Mutating a helical minibinder against PAI 1

The binder covered a patch of protease synthase and sporulation negative regulatory protein PAI 1, from Vibrionaceae, that combined an exposed stretch of backbone near the N-terminus, a proline-bearing loop, the face of neighbouring strands and the end of a helix. Hydrophobic side chains lay there among several acidic ones.

Target sequence: MVNIRLAKSSDLPVLEQMMYELHNEHHVACPQHFKSAEAVMEEKRIADYLESPEGLVFVALCDHCCIGFVSGHFADLVSSVSKTVLMGSIDEFYVLSSYRGQGVGSQLFQRIEKEFEDYGVQQVFVEVWDFNQSAVKLYQKLGFSHHIHCLRKGIR

Starting binder, 63 residues: DDEEEEEIEREWEKLLERAESDPEALELLLRLIAAYRRKYGDLPPRFREMYRIAVRLLRRLRR

The two are predicted to dock like this:
């Protein structure tokens, strides 16, 4: 039922709408921390991922309608104590709310993970905001371990 | 489709052969591959291998 493929330029309007919805969810969840979706969209363009050879965007389709996407990119992981290694980064990850909990996110992740593996990526990273506990649980089921904790304390 | 892919393969192979000594050929090949992906939503296996080689070369040159 759900099909996963690389994004096309013809997907841009729906990808831009889902990018807006994703960043609006972040802003609504913590407005004192996250910029408005409008502000984010001025600086982060999904079209740039489609144009970049090192960028990856996959879409999930149900009955020819896009219901989710994942974006990411290749990069070198530089370390002061080890050799440079090729890493993959998951940058945006969104599934329409009515399609959540149905395995769409896992299928999107498996597809981009396969792409990373095919190109020799040794480590995959993702940053997940604390409010998004369902994504944290998904990534743990998919084999991710905690790497760095970023903690904050409010000072009034 | 097969005939078009064979023509594309021949042209991209020429660019890939030049890419080790000609950064402009590498950049052109990478842009053509990205354009193919965003036009068709796919990258056939023979082009995936060219892409893998081109990306690894790009990263070696950027180091």
């Amino acid at each position: 039922m759900v099909n996963i493929r690389l994004a096309k330029s013809s997907d841009l309007p729906v990808l831009e709408q889902m990018m807006y919805e994703l960043h609006n969810e972040h802003h609504v969840a913590c407005p004192q921390h996250f910029k408005s979706a409008e502000a984010v969209m001025e600086e982060k363009r999904i079209a740039d991922y489609l144009e970049s050879p090192e960028g990856l965007v996959f879409v999930a389709l149900c009955d020819h309608c896009c219901i989710g996407f994942v974006s990411g990119h290749f990069a070198d992981l530089v370390s002061s104590v080890s050799k440079t290694v090729l890493m993959g980064s998951i940058d945006e990850f969104y599934v329409l709310s009515s399609y959540r909990g149905q395995g769409v996110g896992s299928q999107l992740f498996q597809r981009i993970e396969k792409e990373f593996e095919d190109y020799g990526v040794q480590q995959v990273f993702v940053e997940v905001w604390d409010f998004n506990q369902s994504a944290v649980k998904l990534y743990q089921k998919l084999g991710f371990s905690h790497h760095i904790h970023c903690l904050r304390k409010g000072i009034r | 489709d097969d005939e078009e892919e064979e023509e594309i393969e021949r042209e991209w192979e020429k660019l890939l052969e030049r890419a080790e000594s000609d950064p402009e050929a590498l950049e052109l090949l990478l842009r053509l591959i990205a354009a193919y992906r965003r036009k068709y939503g796919d990258l056939p296996p023979r082009f995936r291998e060219m892409y893998r080689i081109a990306v690894r070369l790009l990263r070696r040159l950027r180091r």

The binder's second helix and the loop after it lay against the target's L6, S9, L50 and P53. Its third helix also met P53 and extended across the target's E115, Y119, F74 and D76. All structures and binding effects here were predicted by a model, and experiments might show something different. Each candidate was made by mutating the best binder so far, called the reference, and was compared with it.

1. The first candidate carried Y51K, in the binder's third helix. The tyrosine had hydrogen-bonded to the backbone of the target's P53 and packed against its P53, F74 and Y119. Predicted affinity was essentially unchanged, and the starting design remained the reference. Lysine kept the contacts with P53 and Y119 and added a hydrogen bond to Y119, while the binder's V55 took up packing on F74. A long, flexible side chain could apparently cover much of the ring's role.

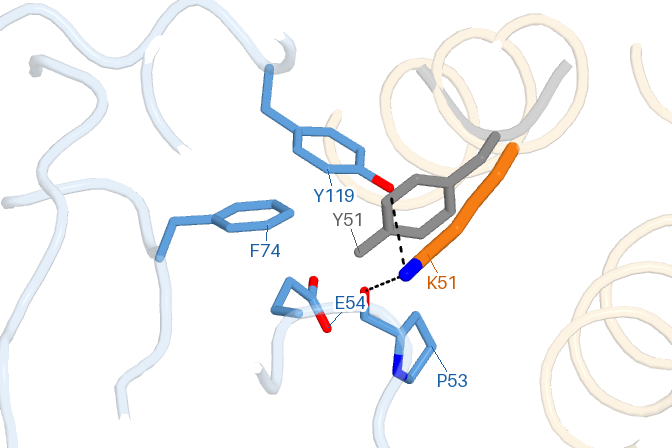
Y51K beside the target's P53, F74 and Y119, with the old side chain in gray, the new one in orange and target residues in blue. The close-ups each come from a single predicted structure, whose polar contacts are dashed; the text goes by what most predictions agree on, which may be fewer bonds.

2. R48E and R59K were combined in the third helix. R48 had formed a salt bridge with the target's E115 while lying near its like-charged R111, and R59 had paired with the target's D76 and packed on its L86. Predicted affinity decreased sharply, and the pair was dropped. The model found no reliable bound arrangement. Glutamate may have been repelled by E115, and lysine may have paired less well with D76, but the two effects could not be separated.

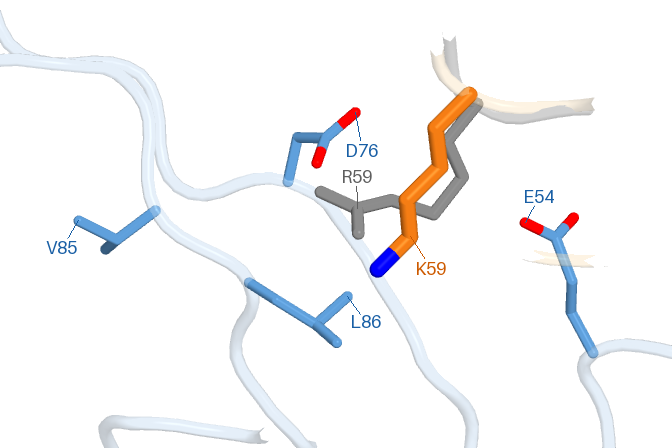
R59K, overlaid on the reference pose, near the target's E54, D76 and L86.

3. L30E replaced a leucine in the second helix that had rested against the target's P53. This mutation was predicted to impair binding severely and was discarded. The binder could no longer be placed with confidence. A proline ring offers a carboxylate nothing to pair with, so the likely cost was trading a hydrophobic contact for a charge that prefers water.

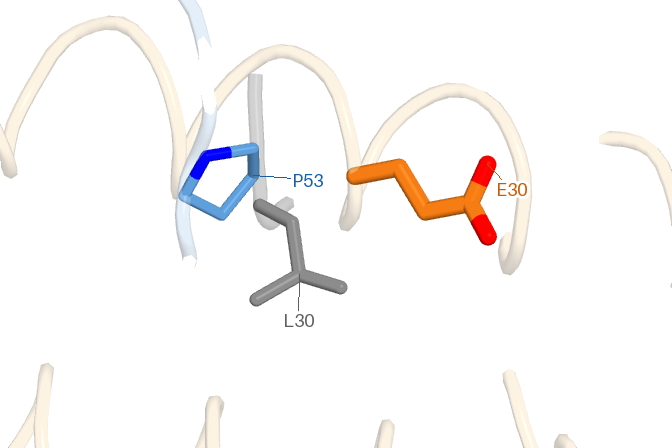
L30E, overlaid on the reference pose, next to the target's P53.

4. Next came A34Y with Y51T. The small A34, in the second helix, had only grazed the target's L50, E51 and P53, whereas the binder's Y51 had engaged the target's P53, F74 and Y119. A large decrease in predicted affinity followed, and the reference was unchanged. No dependable complex emerged. Tyrosine may have been too large for position 34, or threonine too short to reach the target from position 51.

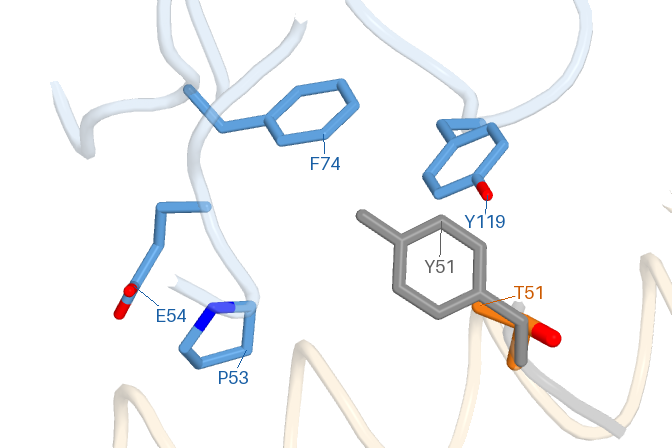
Y51T among the target's P53, F74 and Y119.

5. Y40D and D42M changed the end of the second helix and the following loop. Y40 had made only marginal contact with the target's K8, and D42 with its L6. Together they were predicted to impair binding greatly, and neither was kept. The binding mode became uncertain. Such light contacts did not explain the loss, though the mutations might have disturbed the binder's own turn.

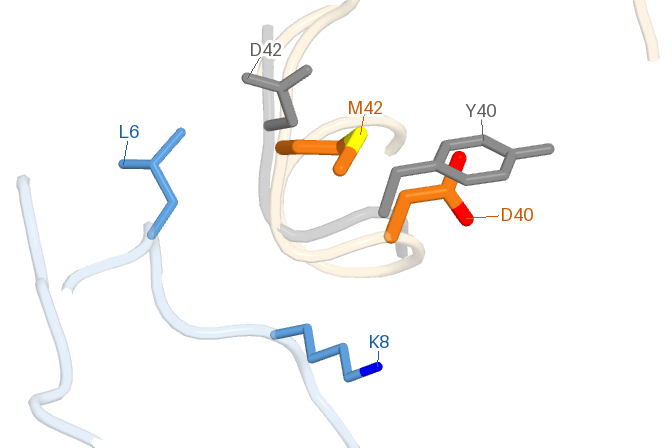
Y40D and D42M near the target's L6 and K8.

6. G41S added a side chain in the same loop, where the glycine backbone had hydrogen-bonded to the backbone of the target's L6. Predicted affinity decreased steeply, so glycine stayed. The model gave no trustworthy placement for this candidate. Glycine can adopt backbone angles that are strained for other residues and allows chains to approach closely, and either property may have been needed for this bond.

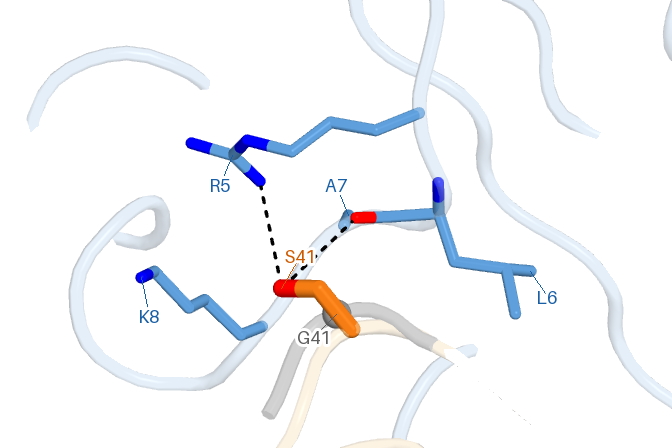
G41S alongside the target's R5, L6, A7 and K8.

7. This candidate paired A34V with L58R. A34 had sat at the edge of contact with the target's L50, E51 and P53, and L58, in the third helix, had scarcely reached its E54. Predicted affinity increased, and the candidate became the reference. Valine packed on the target's E51 and P53, while arginine lay against P53 and formed a salt bridge with E54. Elsewhere, the binder's R48 gained a salt bridge with the target's D118, and its Y51 lost packing on the target's F74. Filling a small gap and complementing an acid were both plausible gains, but neither mutation was tested alone.

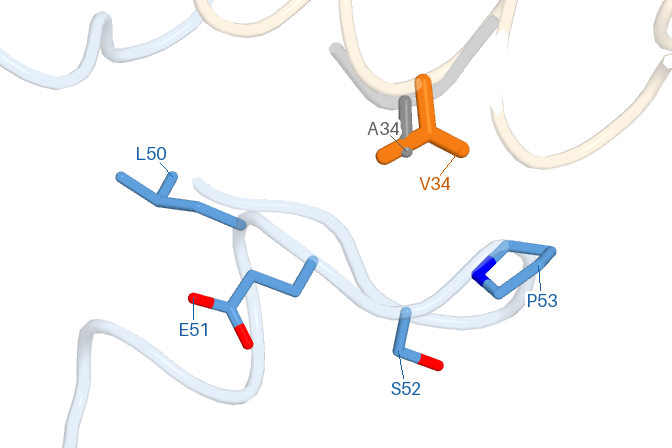
A34V facing the target's L50, E51 and P53.

8. R59Q removed the charge from the arginine that had bridged to the target's D76 and packed on its L86. The change was predicted to impair binding and was not carried forward. Glutamine made neither contact, instead hydrogen-bonding to the backbone of the target's F74, and the binder's R52 lost a hydrogen bond to the backbone of the target's D118. A neutral hydrogen bond was probably a poor exchange for the ion pair and its accompanying packing.

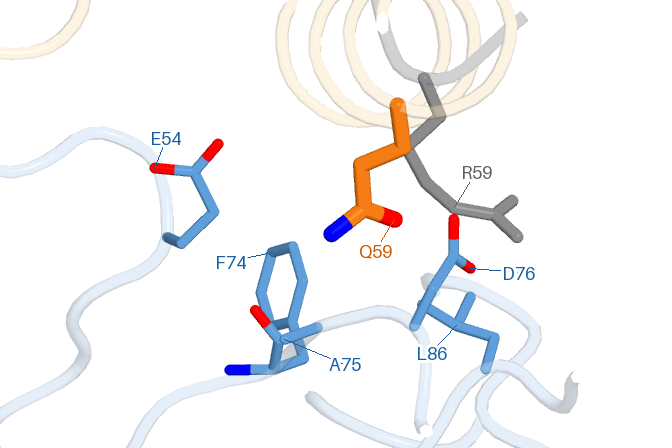
R59Q with the target's F74, D76 and L86.

9. V55L lengthened a third-helix residue that had only brushed the target's P53 and F74. Leucine was predicted to improve binding, making this candidate the new reference. It packed against the target's P53, E54 and F74, although the binder's R52 lost its hydrogen bond to the backbone of the target's D118. The extra reach probably filled hydrophobic space that valine had left open, and leucine is also generally better suited to a helix.

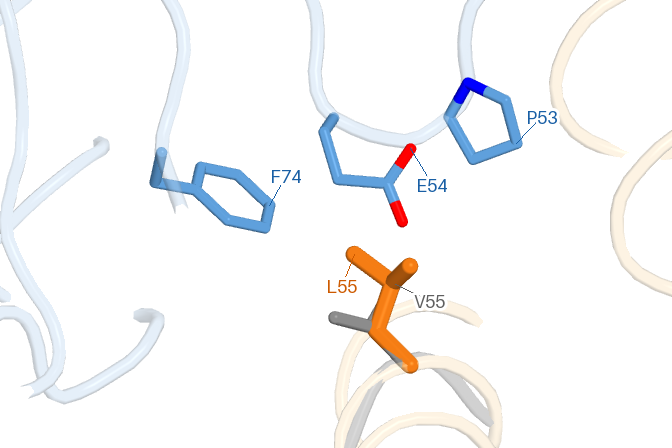
V55L beside the target's P53, E54 and F74.

10. Y51F and L55M were then made together. Y51 had hydrogen-bonded to the backbone of the target's P53 and packed on its P53 and Y119, and L55 had contacted its P53, E54 and F74. Predicted affinity stayed about level, leaving the reference in place. Phenylalanine kept the packing without the hydrogen bond, and methionine touched Y119 in place of F74. Some contacts elsewhere lapsed, including that of the binder's L30 with P53. The tyrosine hydroxyl seemed dispensable, at least alongside methionine.

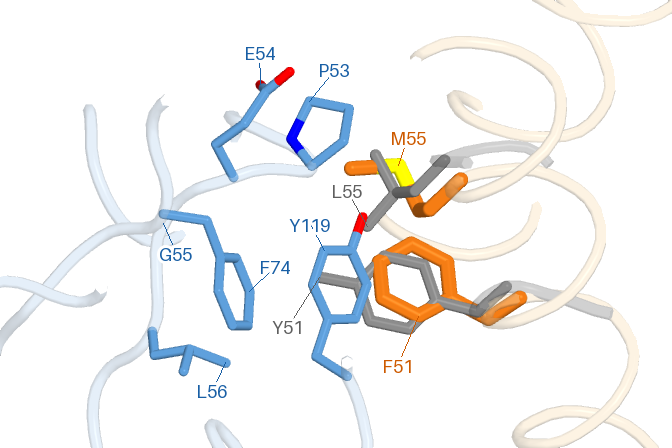
Y51F and L55M among the target's P53, E54, F74 and Y119.

11. R48Y replaced the arginine that had paired with the target's E115 while sitting close to its R111. Predicted affinity increased, and this candidate took over as the reference. Tyrosine packed on E115 and hydrogen-bonded to R111. The binder's R52 now formed salt bridges with the target's E115 and D118, and the backbone bond between the binder's G41 and the target's L6, which had been absent in the preceding reference, returned. A neutral, polar ring probably suited this mixed-charge site by relieving repulsion from R111 while R52 satisfied the acids.

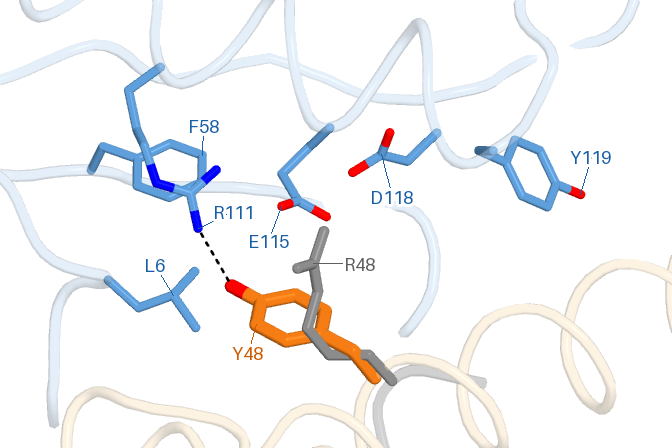
R48Y near the target's R111, E115 and D118.

12. R38F altered a second-helix residue that had packed on the target's L50 and E51 and shared a backbone hydrogen bond with its S9. Predicted affinity decreased, and the mutation was set aside. Phenylalanine retained the backbone bond and packed on the target's S9, L12 and L50, and the binder's Y48 reached the target's L6. However, the bond from the binder's G41 to L6 was lost. Accommodating the rigid ring may have shifted the nearby loop, costing more than the new packing supplied.

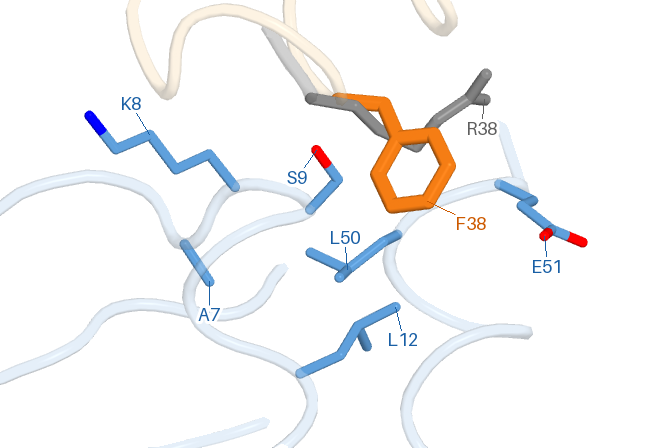
R38F with the target's S9, L12, L50 and E51.

13. W12F was combined with Y51K. W12, in the first helix, had no consistent contact with the target, while Y51 had packed on the target's P53 and bonded to its backbone. The pair was predicted to impair binding, so the reference stood. F12 likewise made no lasting contact, and lysine left P53 for a salt bridge with the target's E115. The binder's R37 and D42 gained contacts, but its G41, L55 and R58 lost theirs with the target's L6, F74 and P53, respectively. Since Y51K had been neutral in candidate 1, either its altered surroundings or an effect of W12F on the binder's fold could have been responsible.

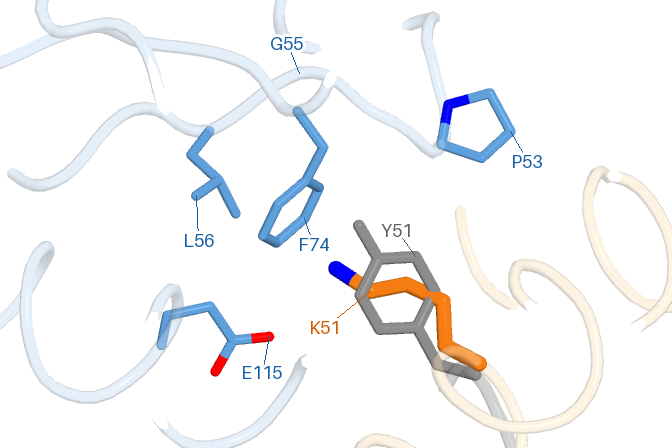
Y51K among the target's P53, F74 and E115.

14. R37Y and R56N changed the second and third helices. R37 had packed on the target's L6 and hydrogen-bonded to the backbone of its S52 and G55. R56 had packed on the target's Y119 and bonded to the backbone of its D118 and Y119. Predicted affinity fell substantially, and both arginines were retained. No convincing complex was obtained. Arginine can donate hydrogen bonds to several backbone carbonyls at long reach, which neither replacement was likely to reproduce, though their individual costs remained unknown.

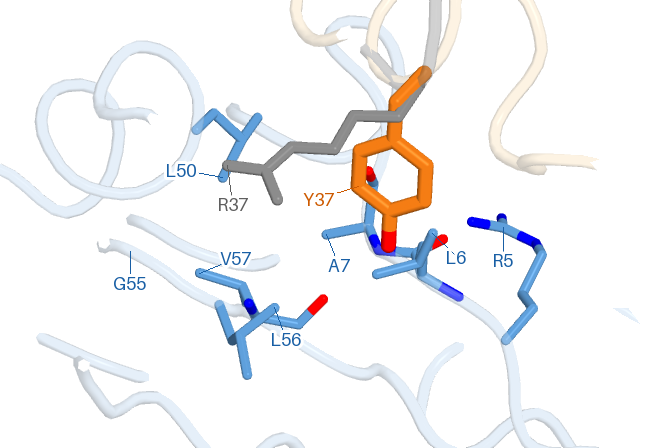
R37Y, overlaid on the reference pose, near the target's L6, L50 and G55.

15. Y40H exchanged the tyrosine that had lightly touched the target's K8. It made little difference to predicted affinity and was not adopted. Histidine remained just as peripheral to K8, suggesting that a different ring could serve at this edge of the interface.

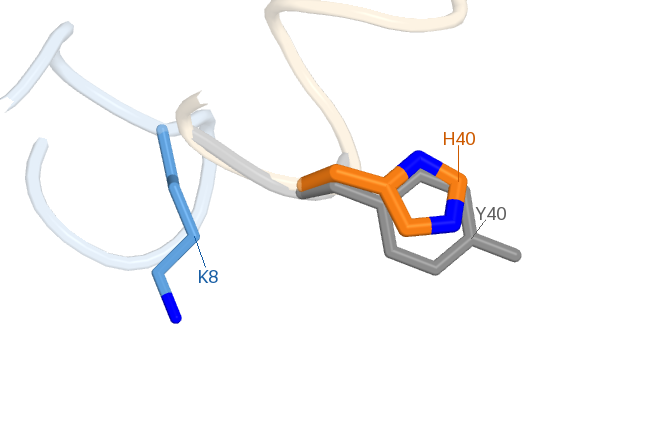
Y40H next to the target's K8.

16. R38G removed the side chain from a residue that had packed on the target's L50 and E51 and bonded through its backbone to the target's S9. Binding was predicted to be about the same, and the reference was kept. Glycine lost the packing but preserved the backbone bond, while the binder's R37 gained hydrogen bonds to the backbone of the target's Y49 and L50. The arginine side chain therefore seemed expendable, which suggested that R38F had suffered from adding a ring more than from removing a charge.

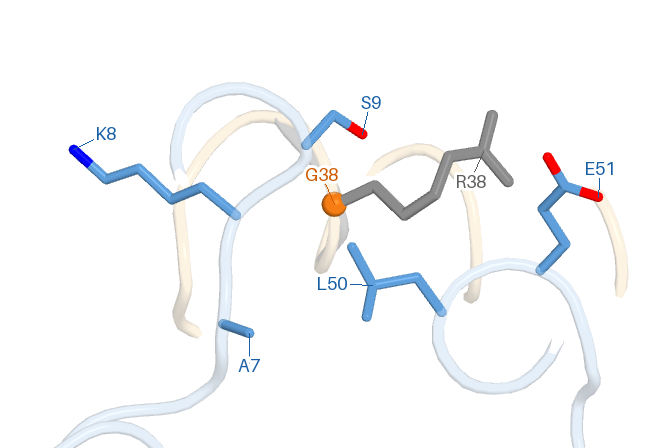
R38G beside the target's S9, L50 and E51.

The best design was candidate 11, carrying A34V, R48Y, V55L and L58R. Its predicted affinity was far higher than that of the starting binder, and its interface was modelled with confidence.

Final sequence: DDEEEEEIEREWEKLLERAESDPEALELLLRLIVAYRRKYGDLPPRFYEMYRIALRLRRRLRR

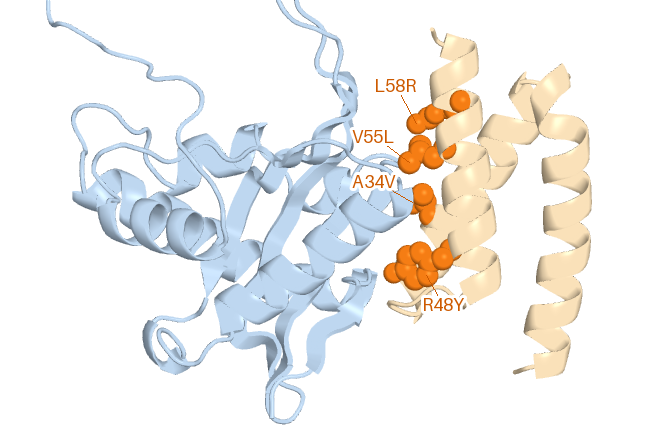
The final complex, with the target in pale blue, the binder in pale orange and the side chains that differ from the start as orange spheres.

Overall, the predictions favored close hydrophobic packing around the target's P53, supplied by the binder's L30, V34, Y51 and L55, with L55 also reaching the target's F74. Around this centre, they favored arginines at binder positions 52, 58 and 59, facing the target's E115 and D118, E54, and D76, respectively, and a neutral tyrosine at position 48 beside the target's R111. The binder's R37 and R56 gripped the target's backbone, as did the main chain at binder positions 38 and 41. Binder positions 38, 40 and 51 accepted some substitutions, depending on the residue and its context.

The clearest things to avoid, according to the predictions, were an acid at binder position 30, a side chain at 41, phenylalanine at 38 and loss of the charge at 59. An acid at 48 or 40, a large ring at 34, a short residue at 51 and replacement of R37 or R56 also warranted caution, although each appeared only in a pair of mutations.